# Mutational analysis of a minibinder against a Coriobacteriia plasmid stabilization system protein

The starting design is a helical minibinder of 80 residues that rests its second and third helices against a largely helical patch of the target, a plasmid stabilization system protein from Coriobacteriia.

Target sequence: MLDLVWRPRAHLDRESIAFYLGFERKSPQAALDAMQRIDAALDRVRAFPESGGHLHMDDLHYTEYRTVFANPYTVYYRFDDTTLTVYRVLHQRQNIDTYALIDFDSNF

Starting binder sequence: MKGEKELKRLIKEAEEAMKENQNQFLLVKLFVKRVLHGFLSKEQMKKNLKFLESRYPKVKEKNKKLFQEAIDVVKEVIKE

Computed backbone of the complex, before any changes:
């Protein structure tokens, strides 16, 4: 099972989802459930990293990023022989082109 | 930031409490982190604090101390 690393922006994505559900929607249980679904999806691809989808873009980057679905969120990751790295966690309705191609850390 | 040391302590304690399967501290951790990093206006802090206070009666007795400390520290931050 690959080691799990979260990029800073992916940490922020995860926490923003939990905060929105917990405080804006006033549903701590929905926040917990969403975090558990994301964790379960990551466990699947940590065990079987090639089971995830491919991020297909109209440029040269599409083969490097992989996806796994944690309804209603898509988790964007890459991996090597030892490590799975989470880059973004976005709602399925968010425009990935705007955010995936501009992979800035939270300190840009 | 005034209160930064106490906010960081509260985050660590909330994370430890969550290892005991206590979802009650998920809200504390998330709220205090956003206060610490300056992501909330004073109005947003007051709104979210009111929500946390409304949940206090449902907090298990052993957890009330940490919950109340988080409320108190954020109240001091709001005064600034």

Along binder helix 2, N23 and L26 meet target L32, L27 lies over target G22, and L30 covers target A18 and F19. Binder K33 forms a salt bridge with target E15, and binder R34 hydrogen-bonds to target S16. Target F23 is surrounded by binder L27, F31, N48, F51 and L52, while K47 of helix 3 pairs with target E24.

All structures and binding changes described here are computed, with none measured experimentally. Each candidate carries one binder mutation and is compared with the parent, the best design up to that point.

## 1. R to P at position 34

Binder R34 lies against target F19 in addition to bonding with S16. With proline in its place, predicted affinity falls sharply. No reliable bound arrangement emerges, probably because proline both disrupts the helical backbone and lacks the reach to cover F19.

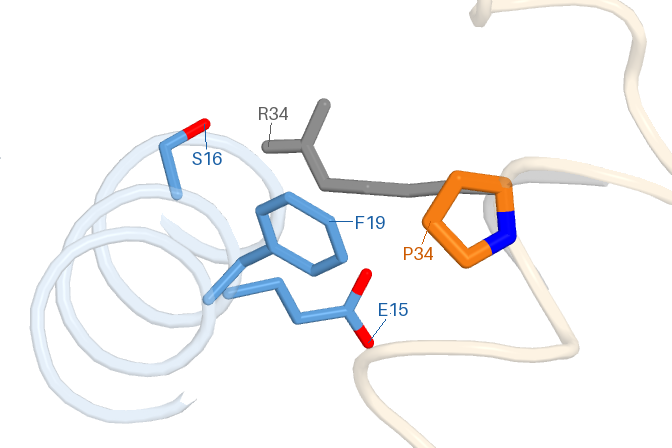
R (gray) to P (orange) at position 34, overlaid on the parent's pose, with target E15, S16 and F19 in blue. These views use one predicted model apiece and draw its polar contacts as dashes; only those that persist from model to model count as bonds in the text.

## 2. L to N at position 30

L30, in binder helix 2, contacts target E15, A18 and F19. The asparagine candidate is predicted to bind far worse, and its placement on the target is uncertain. A polar amide is presumably a poor substitute for leucine against the nonpolar A18 and F19.

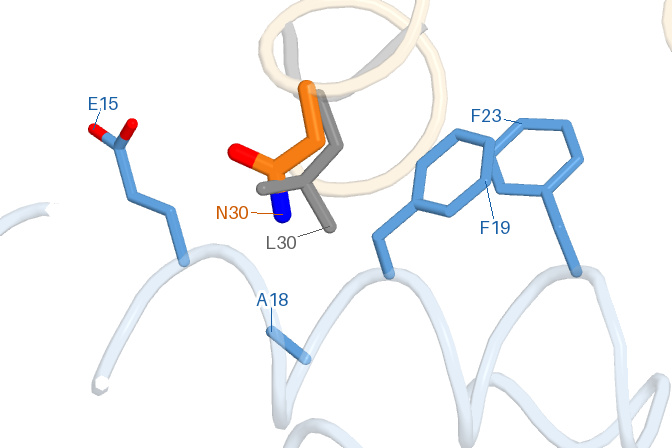
L to N at position 30, superposed on the parent's pose beside target E15, A18, F19 and F23.

## 3. Q to P at position 22

Binder Q22, early in helix 2, has no persistent contact with the target. Proline is predicted to bind better, and this candidate becomes the parent. P22 touches target L32 and binder R55 reaches target P28, while binder K33 keeps its salt bridge but loses its packing against target E15. Proline is often tolerated at the start of a helix, where its ring may add nonpolar contact at little cost.

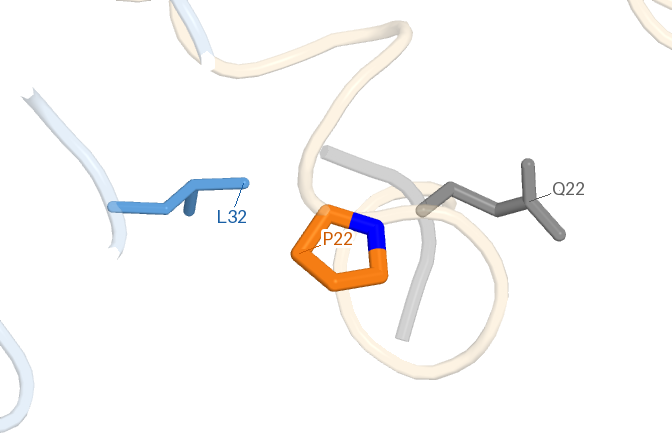
Q to P at position 22, with target L32.

## 4. R to T at position 34

In the new parent, R34 still engages target S16 and F19. Threonine brings a large predicted loss and leaves the complex poorly defined. Its short, β-branched side chain likely falls short of F19 and is less suited to a helix.

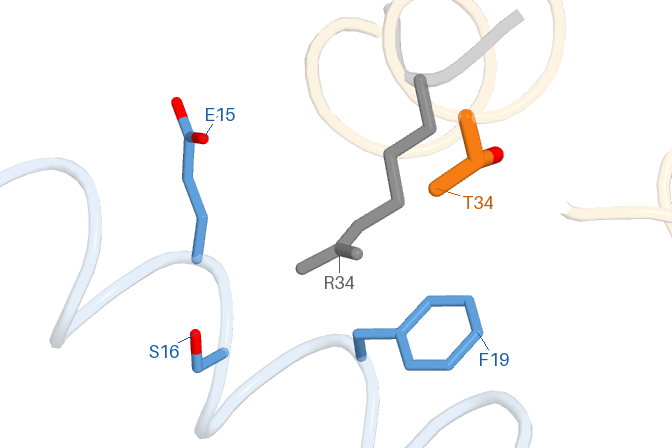
R to T at position 34, near target E15, S16 and F19.

## 5. K to R at position 75

Binder K75 lies in helix 4, away from the interface. Computed binding is essentially unchanged with arginine, so the parent stays. R75 also makes no lasting target contact and preserves the positive charge.

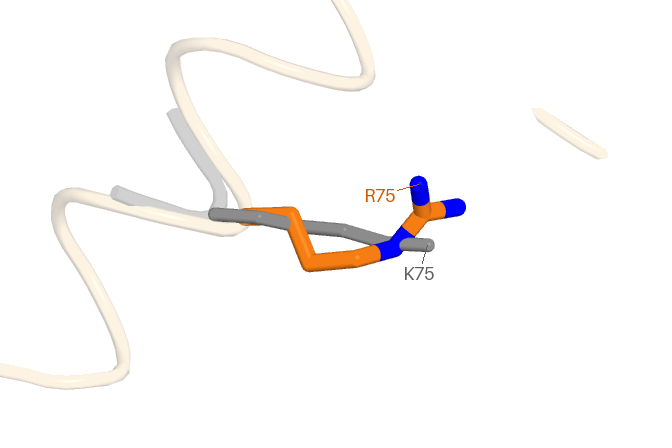
K to R at position 75, with no target residue close enough to show.

## 6. K to E at position 33

K33 of binder helix 2 pairs with target E15. Glutamate is predicted to destabilize the complex and is not kept. It places a negative charge beside E15, and binder N23 loses contact with target L32. The exchange of attraction for repulsion is the likely cause.

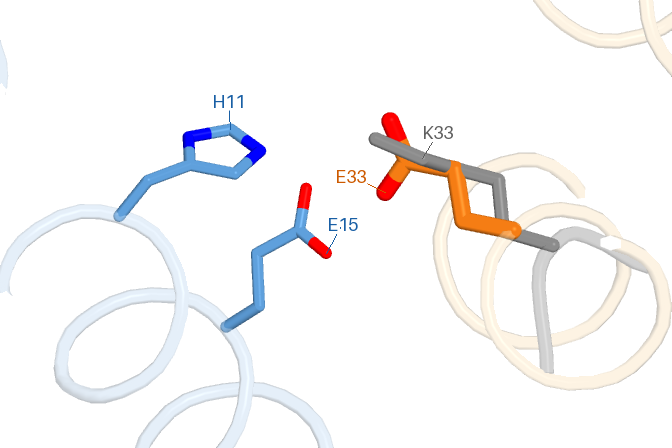
K to E at position 33, alongside target H11 and E15.

## 7. L to Y at position 27

Binder L27 nestles among target G22, F23 and P28. On mutation to tyrosine, computed binding goes down steeply, and the binder cannot be placed with confidence. Glycine has no side chain, so G22 may leave a shallow hollow that fits leucine but not a long, rigid phenol.

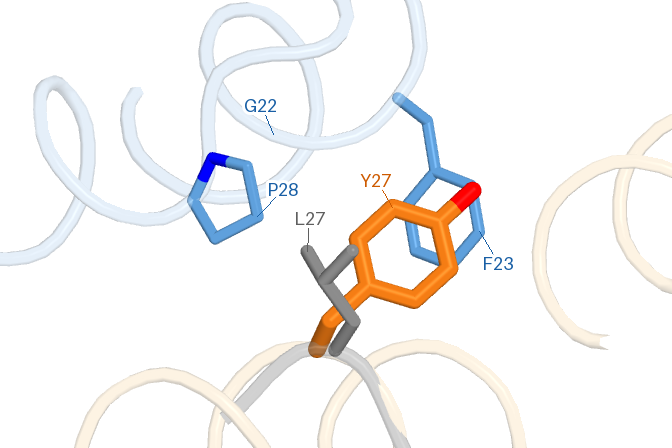
L to Y at position 27, laid onto the parent's pose with target G22, F23 and P28.

## 8. L to N at position 30

Asparagine again replaces the leucine that covers target E15, A18 and F19, now in a binder carrying P22. The predicted loss is again large, with no dependable binding geometry. The repeat supports a need for nonpolar surface here.

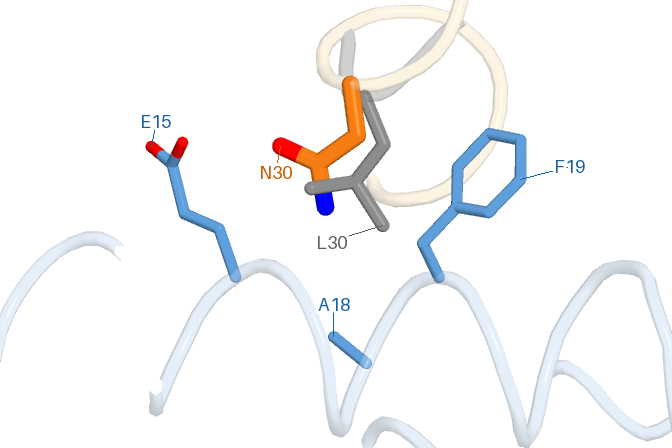
L to N at position 30, overlaid on the parent's pose near target E15, A18 and F19.

## 9. N to A at position 23

In this parent, N23 of helix 2 hydrogen-bonds to target Q29 and touches target L32. Predicted affinity rises greatly with alanine, which is carried forward alongside P22. A23 sits against target P28, which binder R55 no longer contacts. A small, helix-favoring side chain may allow a closer nonpolar fit that outweighs the lost hydrogen bond.

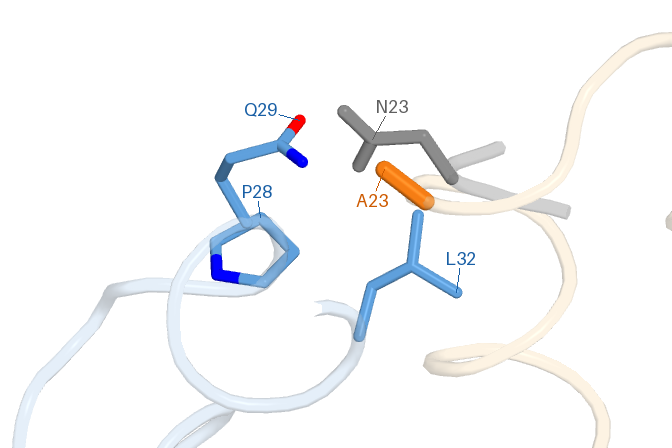
N to A at position 23, with target P28, Q29 and L32.

## 10. N to Y at position 48

N48, in binder helix 3, borders target F23. The tyrosine candidate is predicted to bind about as well as the parent and is not adopted. Y48 contacts target F19, F23 and E24 and hydrogen-bonds to E24, but binder L40 loses its contact with F19. These changes may offset each other.

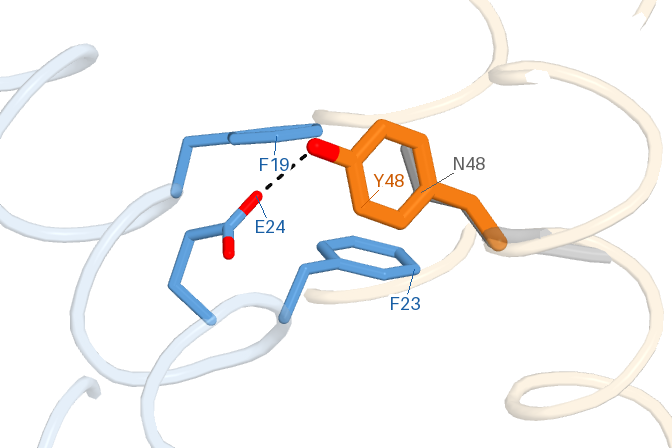
N to Y at position 48, among target F19, F23 and E24.

## 11. Q to K at position 68

Q68 of binder helix 4 has no regular partner on the target. Lysine leaves predicted affinity level, and the parent is retained. K68 finds no partner either, so the added charge is probably too remote to matter.

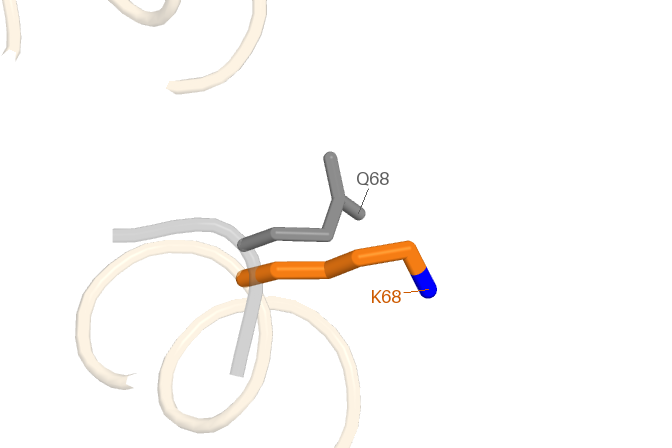
Q to K at position 68, with no target residue in range.

## 12. L to R at position 27

Arginine replaces the binder leucine that rests on target G22, F23 and P28. The mutation is predicted to destabilize the complex severely, and no trustworthy pose remains. As with tyrosine, extra length and polarity seem ill suited to this snug site, and burying a charge would add to the cost.

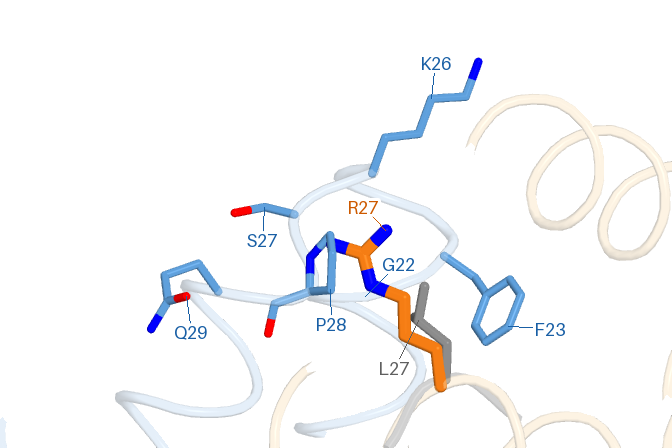
L to R at position 27, superposed on the parent's pose with target G22, F23 and K26 through Q29.

## 13. F to M at position 31

F31 of binder helix 2 leans on target F23. Methionine makes no appreciable difference to computed binding, and phenylalanine stays. M31 keeps the same contact, suggesting that hydrophobic bulk suffices without an aromatic ring.

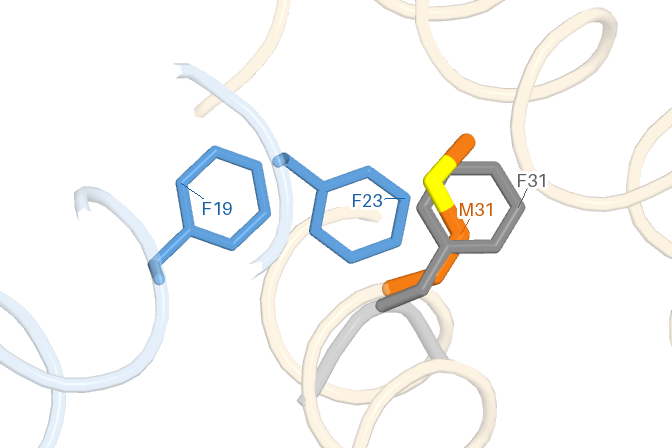
F to M at position 31, beside target F19 and F23.

## 14. L to Y at position 27

This candidate puts tyrosine in place of L27, still in contact with target G22, F23 and P28, in the binder containing A23. It is predicted to bind much worse and again lacks a well-defined pose. The nearby alanine apparently creates no room for the ring.

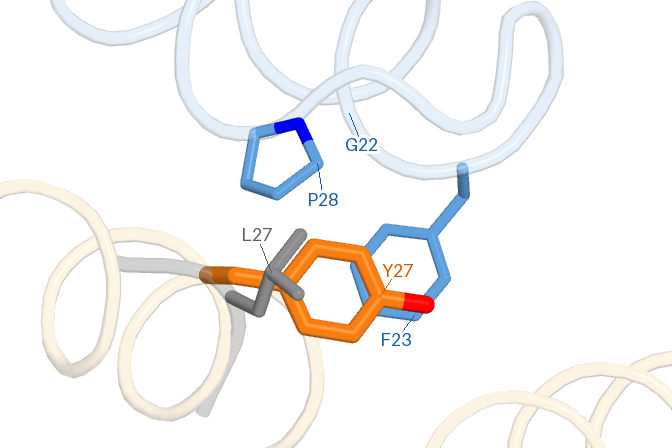
L to Y at position 27, placed on the parent's pose against target G22, F23 and P28.

## 15. L to W at position 26

L26, in binder helix 2, meets target A31 and L32. Tryptophan causes a large predicted loss. W26 extends its contacts to target A18 and M35, but binder P22 loses target L32 and binder A23 loses target P28. The bulky indole probably props the start of the helix away from the target.

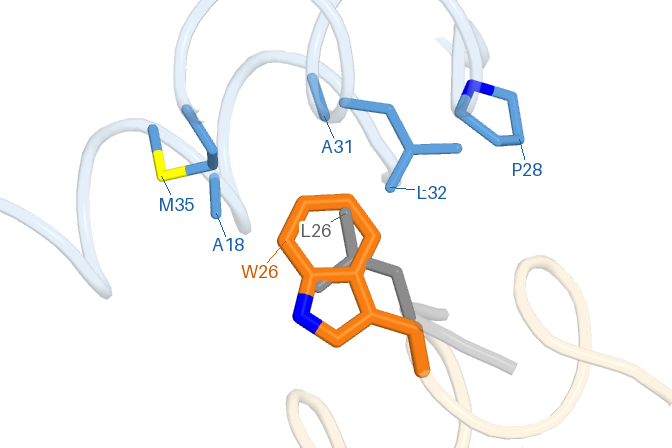
L to W at position 26, with target A18, P28, A31, L32 and M35.

## 16. M to K at position 45

Binder M45 belongs to helix 3 but does not consistently touch the target. With lysine, predicted affinity holds steady and the parent is unchanged. K45 likewise stays out of the interface, which presumably explains the tolerance.

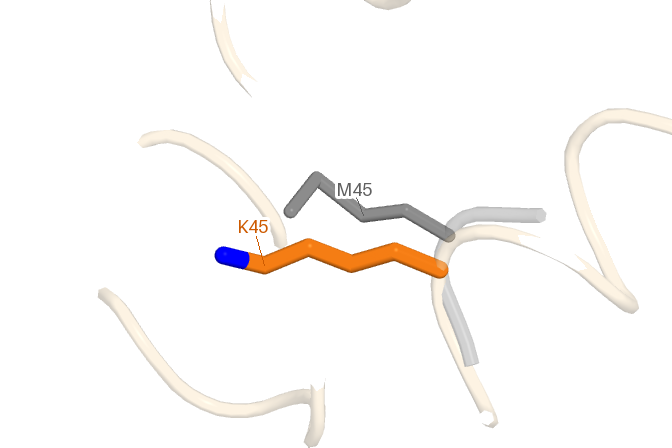
M to K at position 45, with no target residue near enough to draw.

## 17. R to W at position 34

In the current parent, R34 contacts target F19 without its earlier hydrogen bond to S16. Tryptophan is predicted to stabilize the complex and joins P22 and A23 in the parent. W34 spreads over target E15, S16 and F19 and hydrogen-bonds to E15. Binder A23, N48 and L52 also gain contacts with target L32, F19 and F23, respectively. Taken with proline and threonine, this suggests that reach and broad packing matter more here than positive charge.

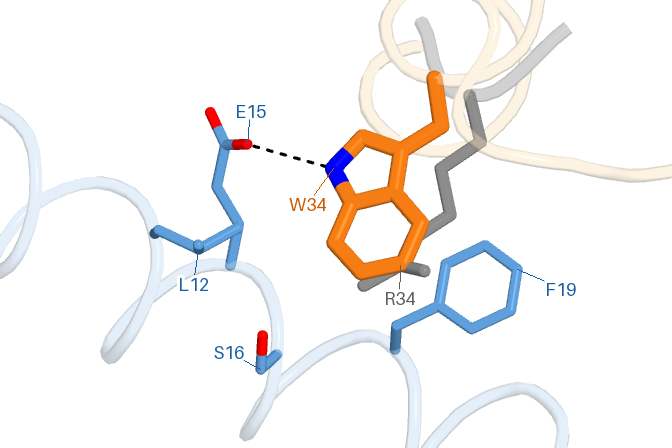
R to W at position 34, next to target L12, E15, S16 and F19.

## 18. F to M at position 39

F39, in the loop between binder helices 2 and 3, touches target F108 in this parent. Methionine is predicted to be roughly neutral and is not carried forward. M39 only grazes target L12, so the F108 contact appears to contribute little.

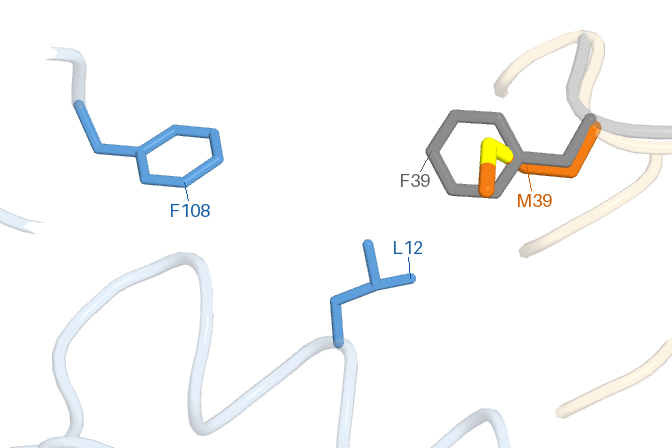
F to M at position 39, with target L12 and F108.

## 19. L to F at position 26

Binder L26 still lies against target A31 and L32. Computed binding goes down with phenylalanine, and leucine is retained. F26 adds contacts with target A18 and M35, while binder P22 and A23 both part from target L32. As with tryptophan, the larger side chain seems to gain its contacts at its neighbors' expense.

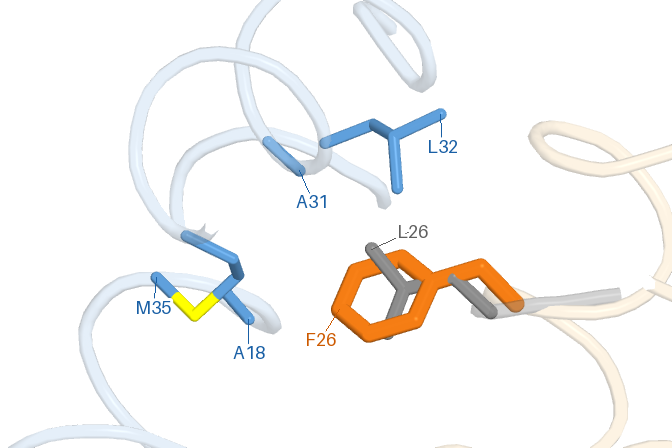
L to F at position 26, near target A18, A31, L32 and M35.

## Final design and target preferences

The best design is candidate 17, which combines Q to P at position 22, N to A at position 23 and R to W at position 34. It is predicted to bind far better than the starting design, and its interface is modelled with confidence.

Final binder sequence: MKGEKELKRLIKEAEEAMKENPAQFLLVKLFVKWVLHGFLSKEQMKKNLKFLESRYPKVKEKNKKLFQEAIDVVKEVIKE

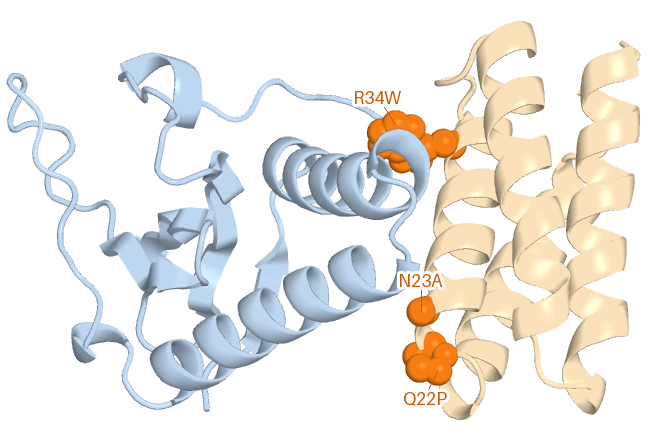
The final complex, with the target in pale blue, the binder in pale orange and the mutated side chains as orange spheres.

The predictions favor a closely fitted, mostly nonpolar face on binder helix 2. Leucines carry its center: L26 against target A31 and L32, L27 over target G22, F23 and P28, and L30 on target A18 and F19. Compact residues, proline at 22 and alanine at 23, are preferred near target P28 and L32. Farther along, lysine at 33 complements target E15, and position 34 calls for a large side chain that reaches target F19, with tryptophan the best of those tried. Either phenylalanine or methionine at 31 helps helix 3 enclose target F23, beside the salt bridge from binder K47 to target E24.

The predictions disfavor aromatic bulk at 26, longer polar or charged residues at 27, a polar amide at 30, negative charge at 33, and proline or threonine at 34. The mutations tried at 39, 45, 48, 68 and 75 have little computed effect. Extra contacts at one position bring no predicted gain in the candidates at 26 and 48, where other binder residues lose theirs, so a side chain is best judged by how the whole interface fits around it.